# Mutating an antibody Fv against lactoylglutathione lyase

The target was a bacterial lactoylglutathione lyase: MRILHTMLRVGNLDKSIVFYTQVLGMRLLRQKEYPQGRFTNAFLGYGPETKESALELTYNWGKNDYEIGTGFGHIAINVKDVYQATAAAKAMGVKITREAGPMNAGDTIVAFLKDPDGYEIELLSK

The starting Fv, numbered sequentially along each chain, was: VH: QVQLVQSGAEVKKPGASVKVSCETSGYTFTDYGISWVRQAPGHGLEWMGWIDFGKGKTNYAQKLQGRVTMTTDTSTSTAYMELRSLRSDDTAVYYCARARHNSDSLHYWGQGTLVTVSS VL: DIQMTQSPSSVSASVGDRVTITCRASQGIMFDLAWFQHKPGKAPKLLIYAFLKLQSGVPSRFSGSGSGTDFTLTISSLQPEDFATYYCQQEYNKPYTFGQGTRLEIK

Co-folded model of the target and the binder:
Amino acid sequence: MRILHTMLRVGNLDKSIVFYTQVLGMRLLRQKEYPQGRFTNAFLGYGPETKESALELTYNWGKNDYEIGTGFGHIAINVKDVYQATAAAKAMGVKITREAGPMNAGDTIVAFLKDPDGYEIELLSK
Amino acid sequence: QVQLVQSGAEVKKPGASVKVSCETSGYTFTDYGISWVRQAPGHGLEWMGWIDFGKGKTNYAQKLQGRVTMTTDTSTSTAYMELRSLRSDDTAVYYCARARHNSDSLHYWGQGTLVTVSS
Amino acid sequence: DIQMTQSPSSVSASVGDRVTITCRASQGIMFDLAWFQHKPGKAPKLLIYAFLKLQSGVPSRFSGSGSGTDFTLTISSLQPEDFATYYCQQEYNKPYTFGQGTRLEIK
């Protein structure tokens, strides 16, 4: 068994695709409209879906914002250099919610940033 | 085919109000918000505000706050922009616009409505 | 509000010329920029969205680039129909403000 994808509902599909491709280096794997269900989805990732998990972005037509609530934490992305990736994102105008630095409980360097809809993304190096 | 058809030109005196209509067709009205953009003679494009579908959620440009009201009528698929307390520098062509699918980028535009404010 | 500053205010050029127009945001807007062409008596026309994506039906001589605060519209070889005023618009935060415009004229 493996996780095929995690889905996020987004208010502007074009903005979200650009964020995950240009800031986080993902590729757009596929995108399809579903007129009967009145939504569009897009799948992004770093490799083929047959081997690697994908991020699914779902745009429900006519819905431009969502209440995230208190139960969602974050999605974590492996990056080679957390300081460099965070600095690059900040220069692009990405909201940084935690600057790159060591975690209090360990040596792991982490940073947190928000995507266009306010979903938190954790950057760390493994 | 997506169409936005606006009401005709208007001439108003300072202190009056104007209400421009934007009748839409060729798509599901409640799937998209409507933006309003104006251009005064000799000036550039100015974003005035935006109204979301059905529920009437709005955002207005700061300089127009308090003088502008944007509304919709879902039964006629029509958006409205009302500008009150008109001044001579409100003379402009007023456009309604709708974004492309899956986007905020304004691809579909009404033909424009000239509003002239003069004494 | 995010201010958008275009440069130059006007350009005089000949058919066949390469033209670049720049747009600077007062703060980072990531990639949330559109370019419009506007001719007198007509509604504005979307050329580029998401800073580099060409709207369907727009000729490939138009291209966009940039990120963060600095963006460029390029017309690789001017045609007679390209003489117009060009506007950038940020789509990062409402109000979605326009640049002041760049008028492209025949030399």

All structures and binding effects here were computed, and only experiments could confirm them.

## Round 1: heavy Asp52Tyr

Heavy Asp52Tyr left predicted binding about unchanged from the starting design, which remained the reference. This CDR-H2 aspartate had hydrogen-bonded to target Asn64, and tyrosine packed against that residue instead, perhaps a roughly even trade. Heavy Asp104 and light Tyr96 also lost their links to target Lys15.

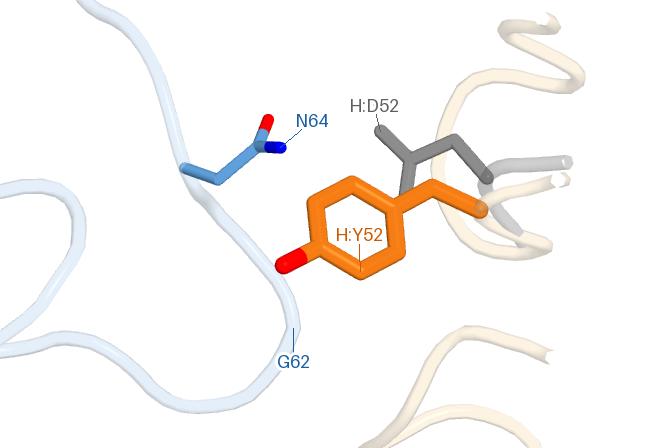
Heavy Asp52Tyr beside target Gly62 and Asn64, with the old side chain gray, the new one orange and target residues blue. Only one of the repeated predictions is pictured each time, with dashes for its possible hydrogen bonds; only those that persist from model to model count as bonds in the text.

## Round 2: heavy Thr30Tyr, Phe53Tyr, Arg100Tyr and Asn102Ser

With heavy Thr30Tyr, Phe53Tyr, Arg100Tyr and Asn102Ser in place, modelled binding was far weaker than the reference's. In CDR-H3, Arg100 had formed a salt bridge with target Asp14, while Asn102 had hydrogen-bonded to target Thr40 and paired backbones with target Leu13 and Asp14. Their replacements reached target Glu33 and Tyr59 instead, and the tyrosines at heavy 30 and 53 found no lasting partner. Disrupting CDR-H3 plausibly mattered, but CDR-H2 lost contacts too, so no single mutation could be blamed.

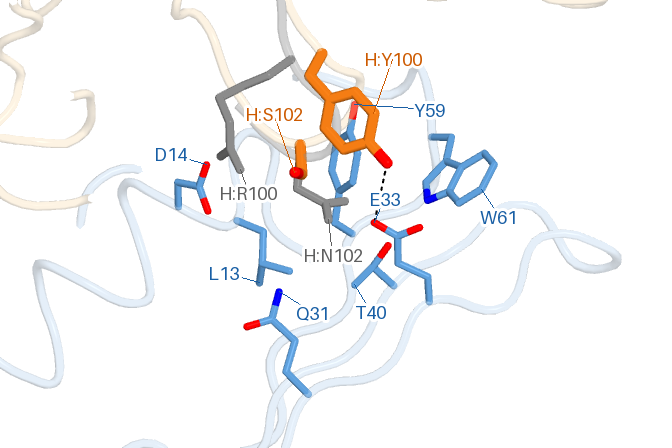
Heavy Asn102Ser and Arg100Tyr with target residues including Leu13, Asp14, Glu33, Thr40 and Tyr59.

## Round 3: heavy Asp31Trp

For the heavy Asp31Trp variant, binding was expected to be weaker than the reference's. In CDR-H1, Asp31 had made a salt bridge with target Arg38, rested against target Trp61 and hydrogen-bonded backbone to backbone with target Gly62. Tryptophan merely packed against the arginine and the target's tryptophan, suggesting that extra surface could not replace the polar pairing.

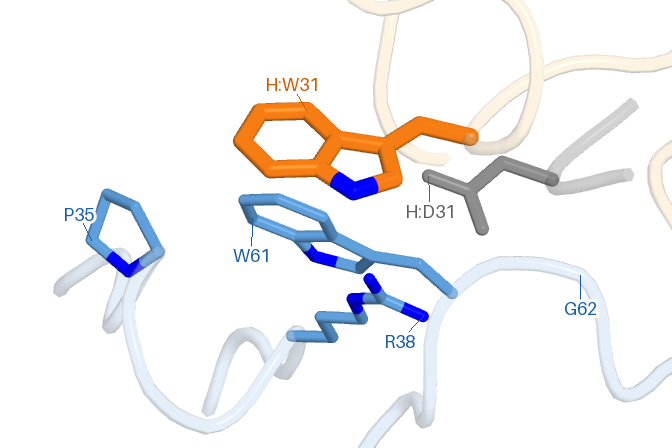
Heavy Asp31Trp with target Pro35, Arg38, Trp61 and Gly62.

## Round 4: heavy Asp52Thr, His101Phe and Asn102Trp, light Phe31Gln

Heavy Asp52Thr, His101Phe and Asn102Trp with light Phe31Gln seemed to hurt predicted binding badly. The original heavy residues had supplied hydrogen bonds, including those from His101 to target Glu33 and Trp61, and light Phe31 had covered target Val18, Gln22 and Met92. The variant could not be placed reliably on the target, so its contacts offered no explanation.

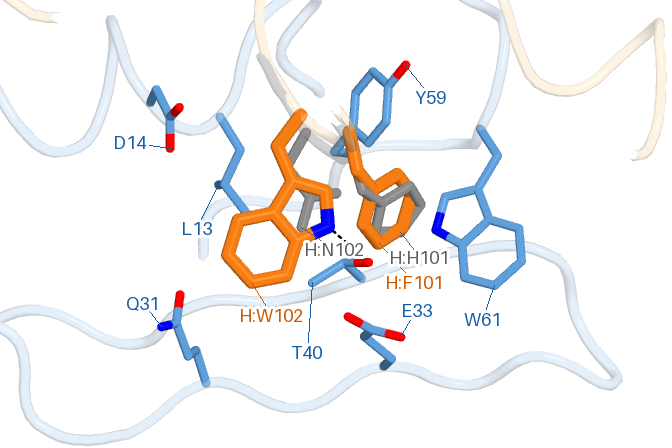
Heavy Asn102Trp and His101Phe with target residues including Leu13, Glu33, Thr40 and Trp61.

## Round 5: heavy Asp52Asn, Phe53Pro and Leu106Ala, light Asn93Asp

The complex carrying heavy Asp52Asn, Phe53Pro and Leu106Ala with light Asn93Asp was predicted to be tighter, and this variant became the reference. Heavy Asn52 kept the hydrogen bond to target Asn64 and added one to the backbone of target Gly62, possibly because an amide can donate hydrogen bonds where a carboxylate only accepts them. Heavy Asn102 also gained a bond to target Glu33, although heavy Asp104 and light Tyr96 released target Lys15. The other new residues had no persistent target contact, but they could have shaped the loops, so the credit belonged to the set.

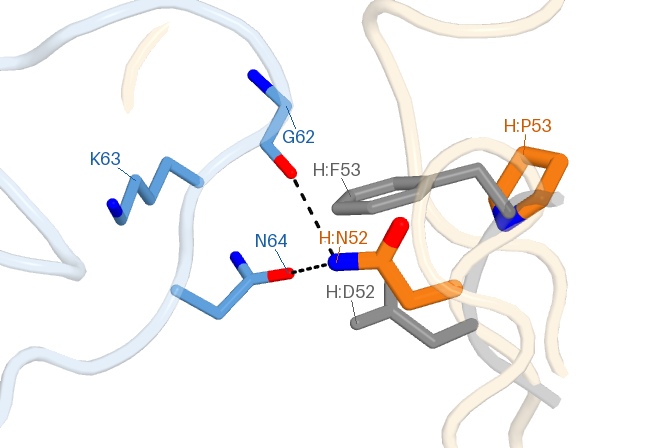
Heavy Asp52Asn and Phe53Pro with target Gly62, Lys63 and Asn64.

## Round 6: heavy His101Tyr

The heavy His101Tyr variant was predicted to bind less avidly than the reference. Histidine had hydrogen-bonded to target Glu33 and Trp61 and leaned on the latter. Tyrosine only grazed target Asp14 and Glu33, and neighbouring heavy Asn102 lost its bond to that glutamate. The longer side chain probably could not reproduce the geometry of histidine's ring nitrogens.

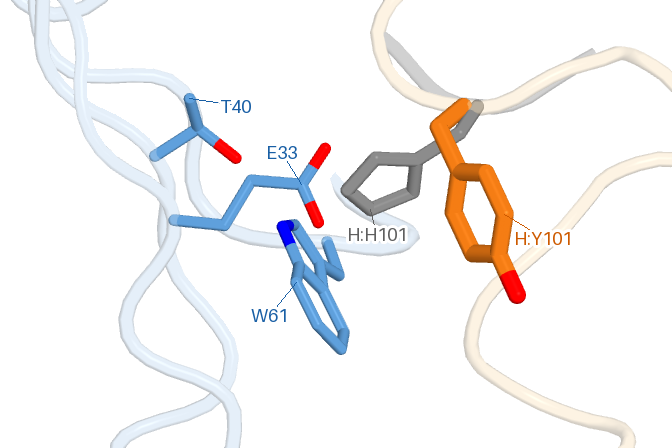
Heavy His101Tyr with target Glu33, Thr40 and Trp61.

## Round 7: heavy Thr28Gln, Trp50Tyr, Asn52Asp and Asn102Arg

Heavy Thr28Gln, Trp50Tyr, Asn52Asp and Asn102Arg greatly weakened computed binding relative to the reference. Heavy Arg102 kept the backbone pairing and gained a salt bridge with target Asp14, but gave up the hydrogen bonds to target Glu33 and Thr40. Contacts from the other mutated positions to target Arg38, Gly62 and Asn64 faded or vanished. These scattered losses apparently outweighed the new charge pair.

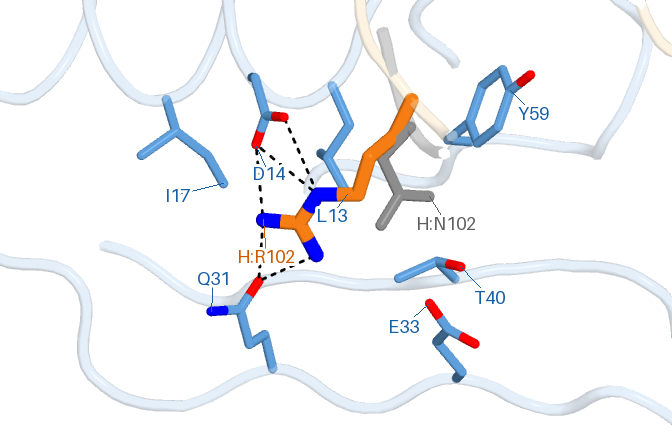
Heavy Asn102Arg with target residues including Asp14, Gln31, Glu33, Thr40 and Tyr59.

## Round 8: heavy Lys57Arg, Arg100Pro and Ser103Trp, light Ile29Leu

With heavy Lys57Arg, Arg100Pro and Ser103Trp and light Ile29Leu in place, predicted binding fell far below the reference's. Heavy Arg57 preserved the salt bridge to target Asp65, heavy Trp103 lay against target Asp14 and Lys15, and light Leu29 made only glancing contact. Heavy Pro100, however, lost the salt bridge to target Asp14, and the next two residues shed hydrogen bonds. Proline restricts the backbone and may have distorted CDR-H3, though it was never tested alone.

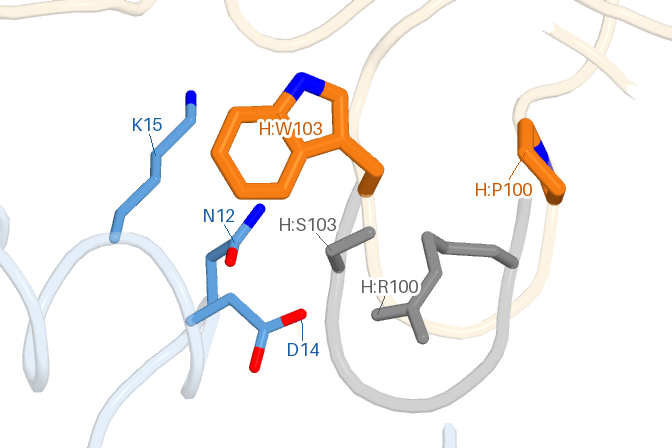
Heavy Ser103Trp and Arg100Pro with target Asn12, Asp14 and Lys15.

## Round 9: light Leu52Ile

Light Leu52Ile seemed not to matter for modelled binding, and the round 5 design stayed the reference. Neither side chain engaged the target steadily from this CDR-L2 position, which probably explained the indifference.

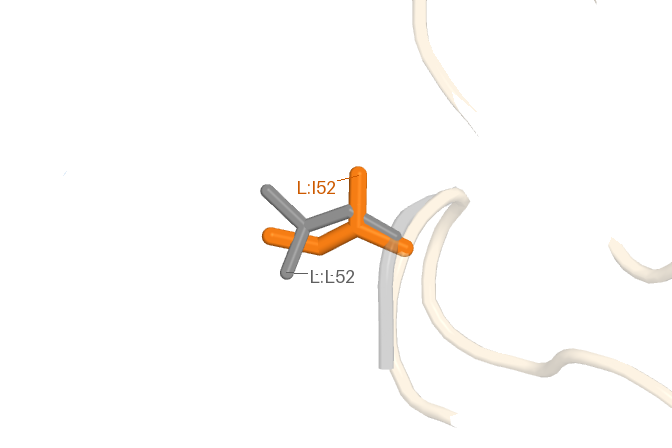
Light Leu52Ile, with no target residue near enough to be drawn.

## Round 10: light Phe51Ser

For light Phe51Ser, binding was expected to be stronger than the reference's, and this variant took its place. The CDR-L2 phenylalanine had only brushed target Gln22. Serine made no lasting contact itself, but adjacent light Leu52 now settled against that glutamine. Removing a bulky, poorly used ring may have let its neighbour approach.

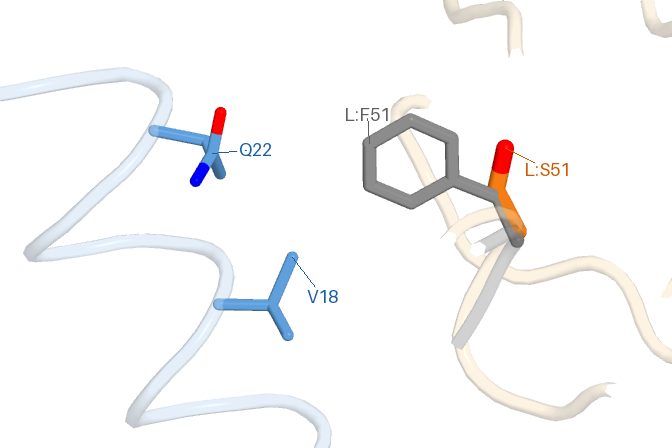
Light Phe51Ser with target Val18 and Gln22.

## Round 11: heavy Asn52Thr, light Met30Phe, Phe31Tyr and Lys53Tyr

The complex carrying heavy Asn52Thr with light Met30Phe, Phe31Tyr and Lys53Tyr was computed to be less tight than the reference. Light Phe30 still occupied the hydrophobic patch around target Phe19, Met92 and Val94. Light Tyr31 gained a hydrogen bond to target Gln22 but left target Met92, and light Tyr53 hardly reached the surface. Heavy Thr52 lost the hydrogen bonds to target Gly62 and Asn64, a plausible cost that could not be separated from the light-chain changes.

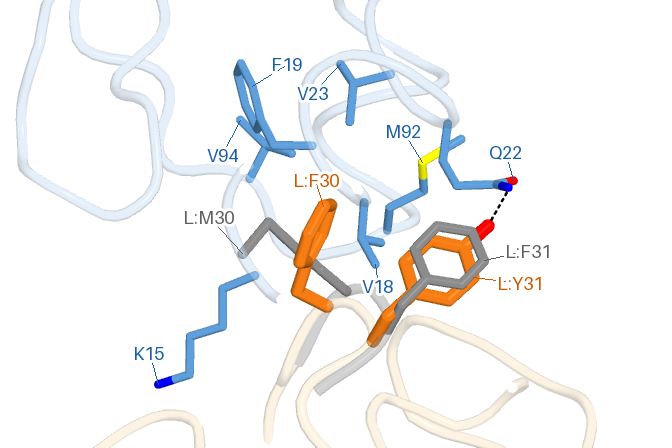
Light Met30Phe and Phe31Tyr with target residues including Val18, Phe19, Gln22, Met92 and Val94.

## Round 12: light Ile29Tyr

The light Ile29Tyr variant was predicted to bind far less avidly than the reference. There, this CDR-L1 isoleucine had shared a backbone hydrogen bond with target Met92, whereas tyrosine only skimmed target Met92 and Gly93. Distant heavy-chain contacts with target Arg38, Gly62 and Asn64 also disappeared, suggesting that the larger ring altered how the whole Fv sat.

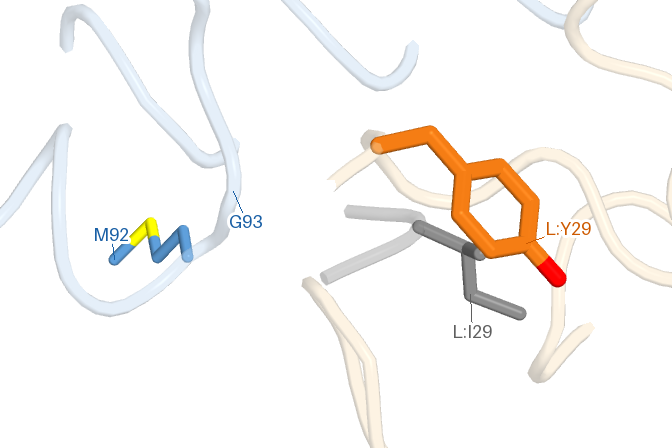
Light Ile29Tyr with target Met92 and Gly93.

## Round 13: heavy Asp31Asn, light Gly28Tyr, Ala50Gly and Leu52Ile

Heavy Asp31Asn with light Gly28Tyr, Ala50Gly and Leu52Ile sharply weakened predicted binding relative to the reference. Heavy Asn31 reduced the salt bridge with target Arg38 to a hydrogen bond, and heavy Thr28 let go of that arginine. Light Tyr28 packed against target Gly93, while contacts at light 50 and 52 were unchanged. A penalty for losing the negative charge would agree with round 3, although the other mutations may have contributed.

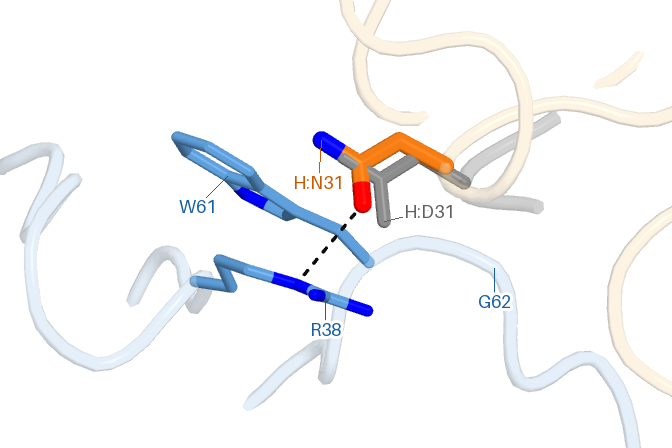
Heavy Asp31Asn with target Arg38, Trp61 and Gly62.

## Round 14: heavy Asp104Lys

With heavy Asp104Lys in place, computed binding was far weaker than the reference's. This CDR-H3 position lost its hydrogen bond to target Asn12, and bonds elsewhere to target Lys15, Glu33 and Asn64 broke as well. Since the aspartate had paired with target Lys15 in some earlier models, a positive charge here may have been repelled.

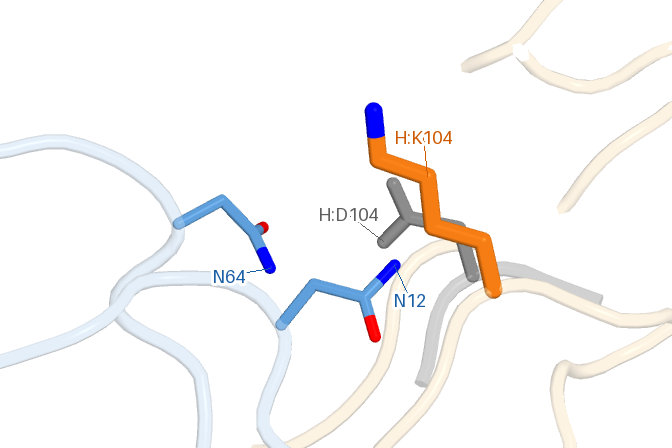
Heavy Asp104Lys with target Asn12 and Asn64.

## The final design and what the target favored

The best design came from round 10 and carried heavy Asp52Asn, Phe53Pro and Leu106Ala with light Phe51Ser and Asn93Asp. It had a confidently modelled interface and was predicted to bind far better than the start.

Its sequence was: VH: QVQLVQSGAEVKKPGASVKVSCETSGYTFTDYGISWVRQAPGHGLEWMGWINPGKGKTNYAQKLQGRVTMTTDTSTSTAYMELRSLRSDDTAVYYCARARHNSDSAHYWGQGTLVTVSS VL: DIQMTQSPSSVSASVGDRVTITCRASQGIMFDLAWFQHKPGKAPKLLIYASLKLQSGVPSRFSGSGSGTDFTLTISSLQPEDFATYYCQQEYDKPYTFGQGTRLEIK

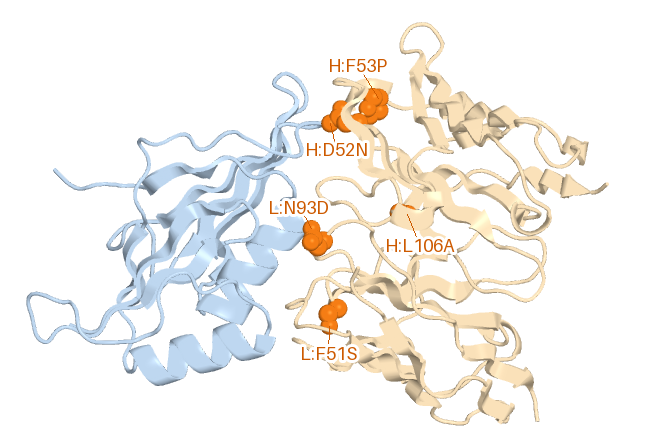
The whole final complex, with the target pale blue, the binder pale orange and side chains that differ from the start as orange spheres.

On the heavy chain, the predictions favored matched charges: Asp31 against target Arg38, Arg100 against target Asp14 and a positive residue at 57 against target Asp65. They also favored compact hydrogen-bonding side chains, with His101 and Asn102 addressing target Glu33, Thr40 and Trp61, Asp104 at target Asn12, and Asn52 at target Gly62 and Asn64. Single mutations supported heavy Asp31, His101 and Asp104, while the other preferences rested on contacts and grouped changes.

On the light chain, the favored design kept hydrophobic Met30 and Phe31 over target Val18, Phe19, Met92 and Val94, retained Ile29 with its backbone bond, and had a small serine at 51 beside Leu52. The predictions argued against large aromatics at heavy 31 or light 29, tyrosine at heavy 101 and charge reversal at heavy 104, and generally against adding bulk at the expense of established polar contacts.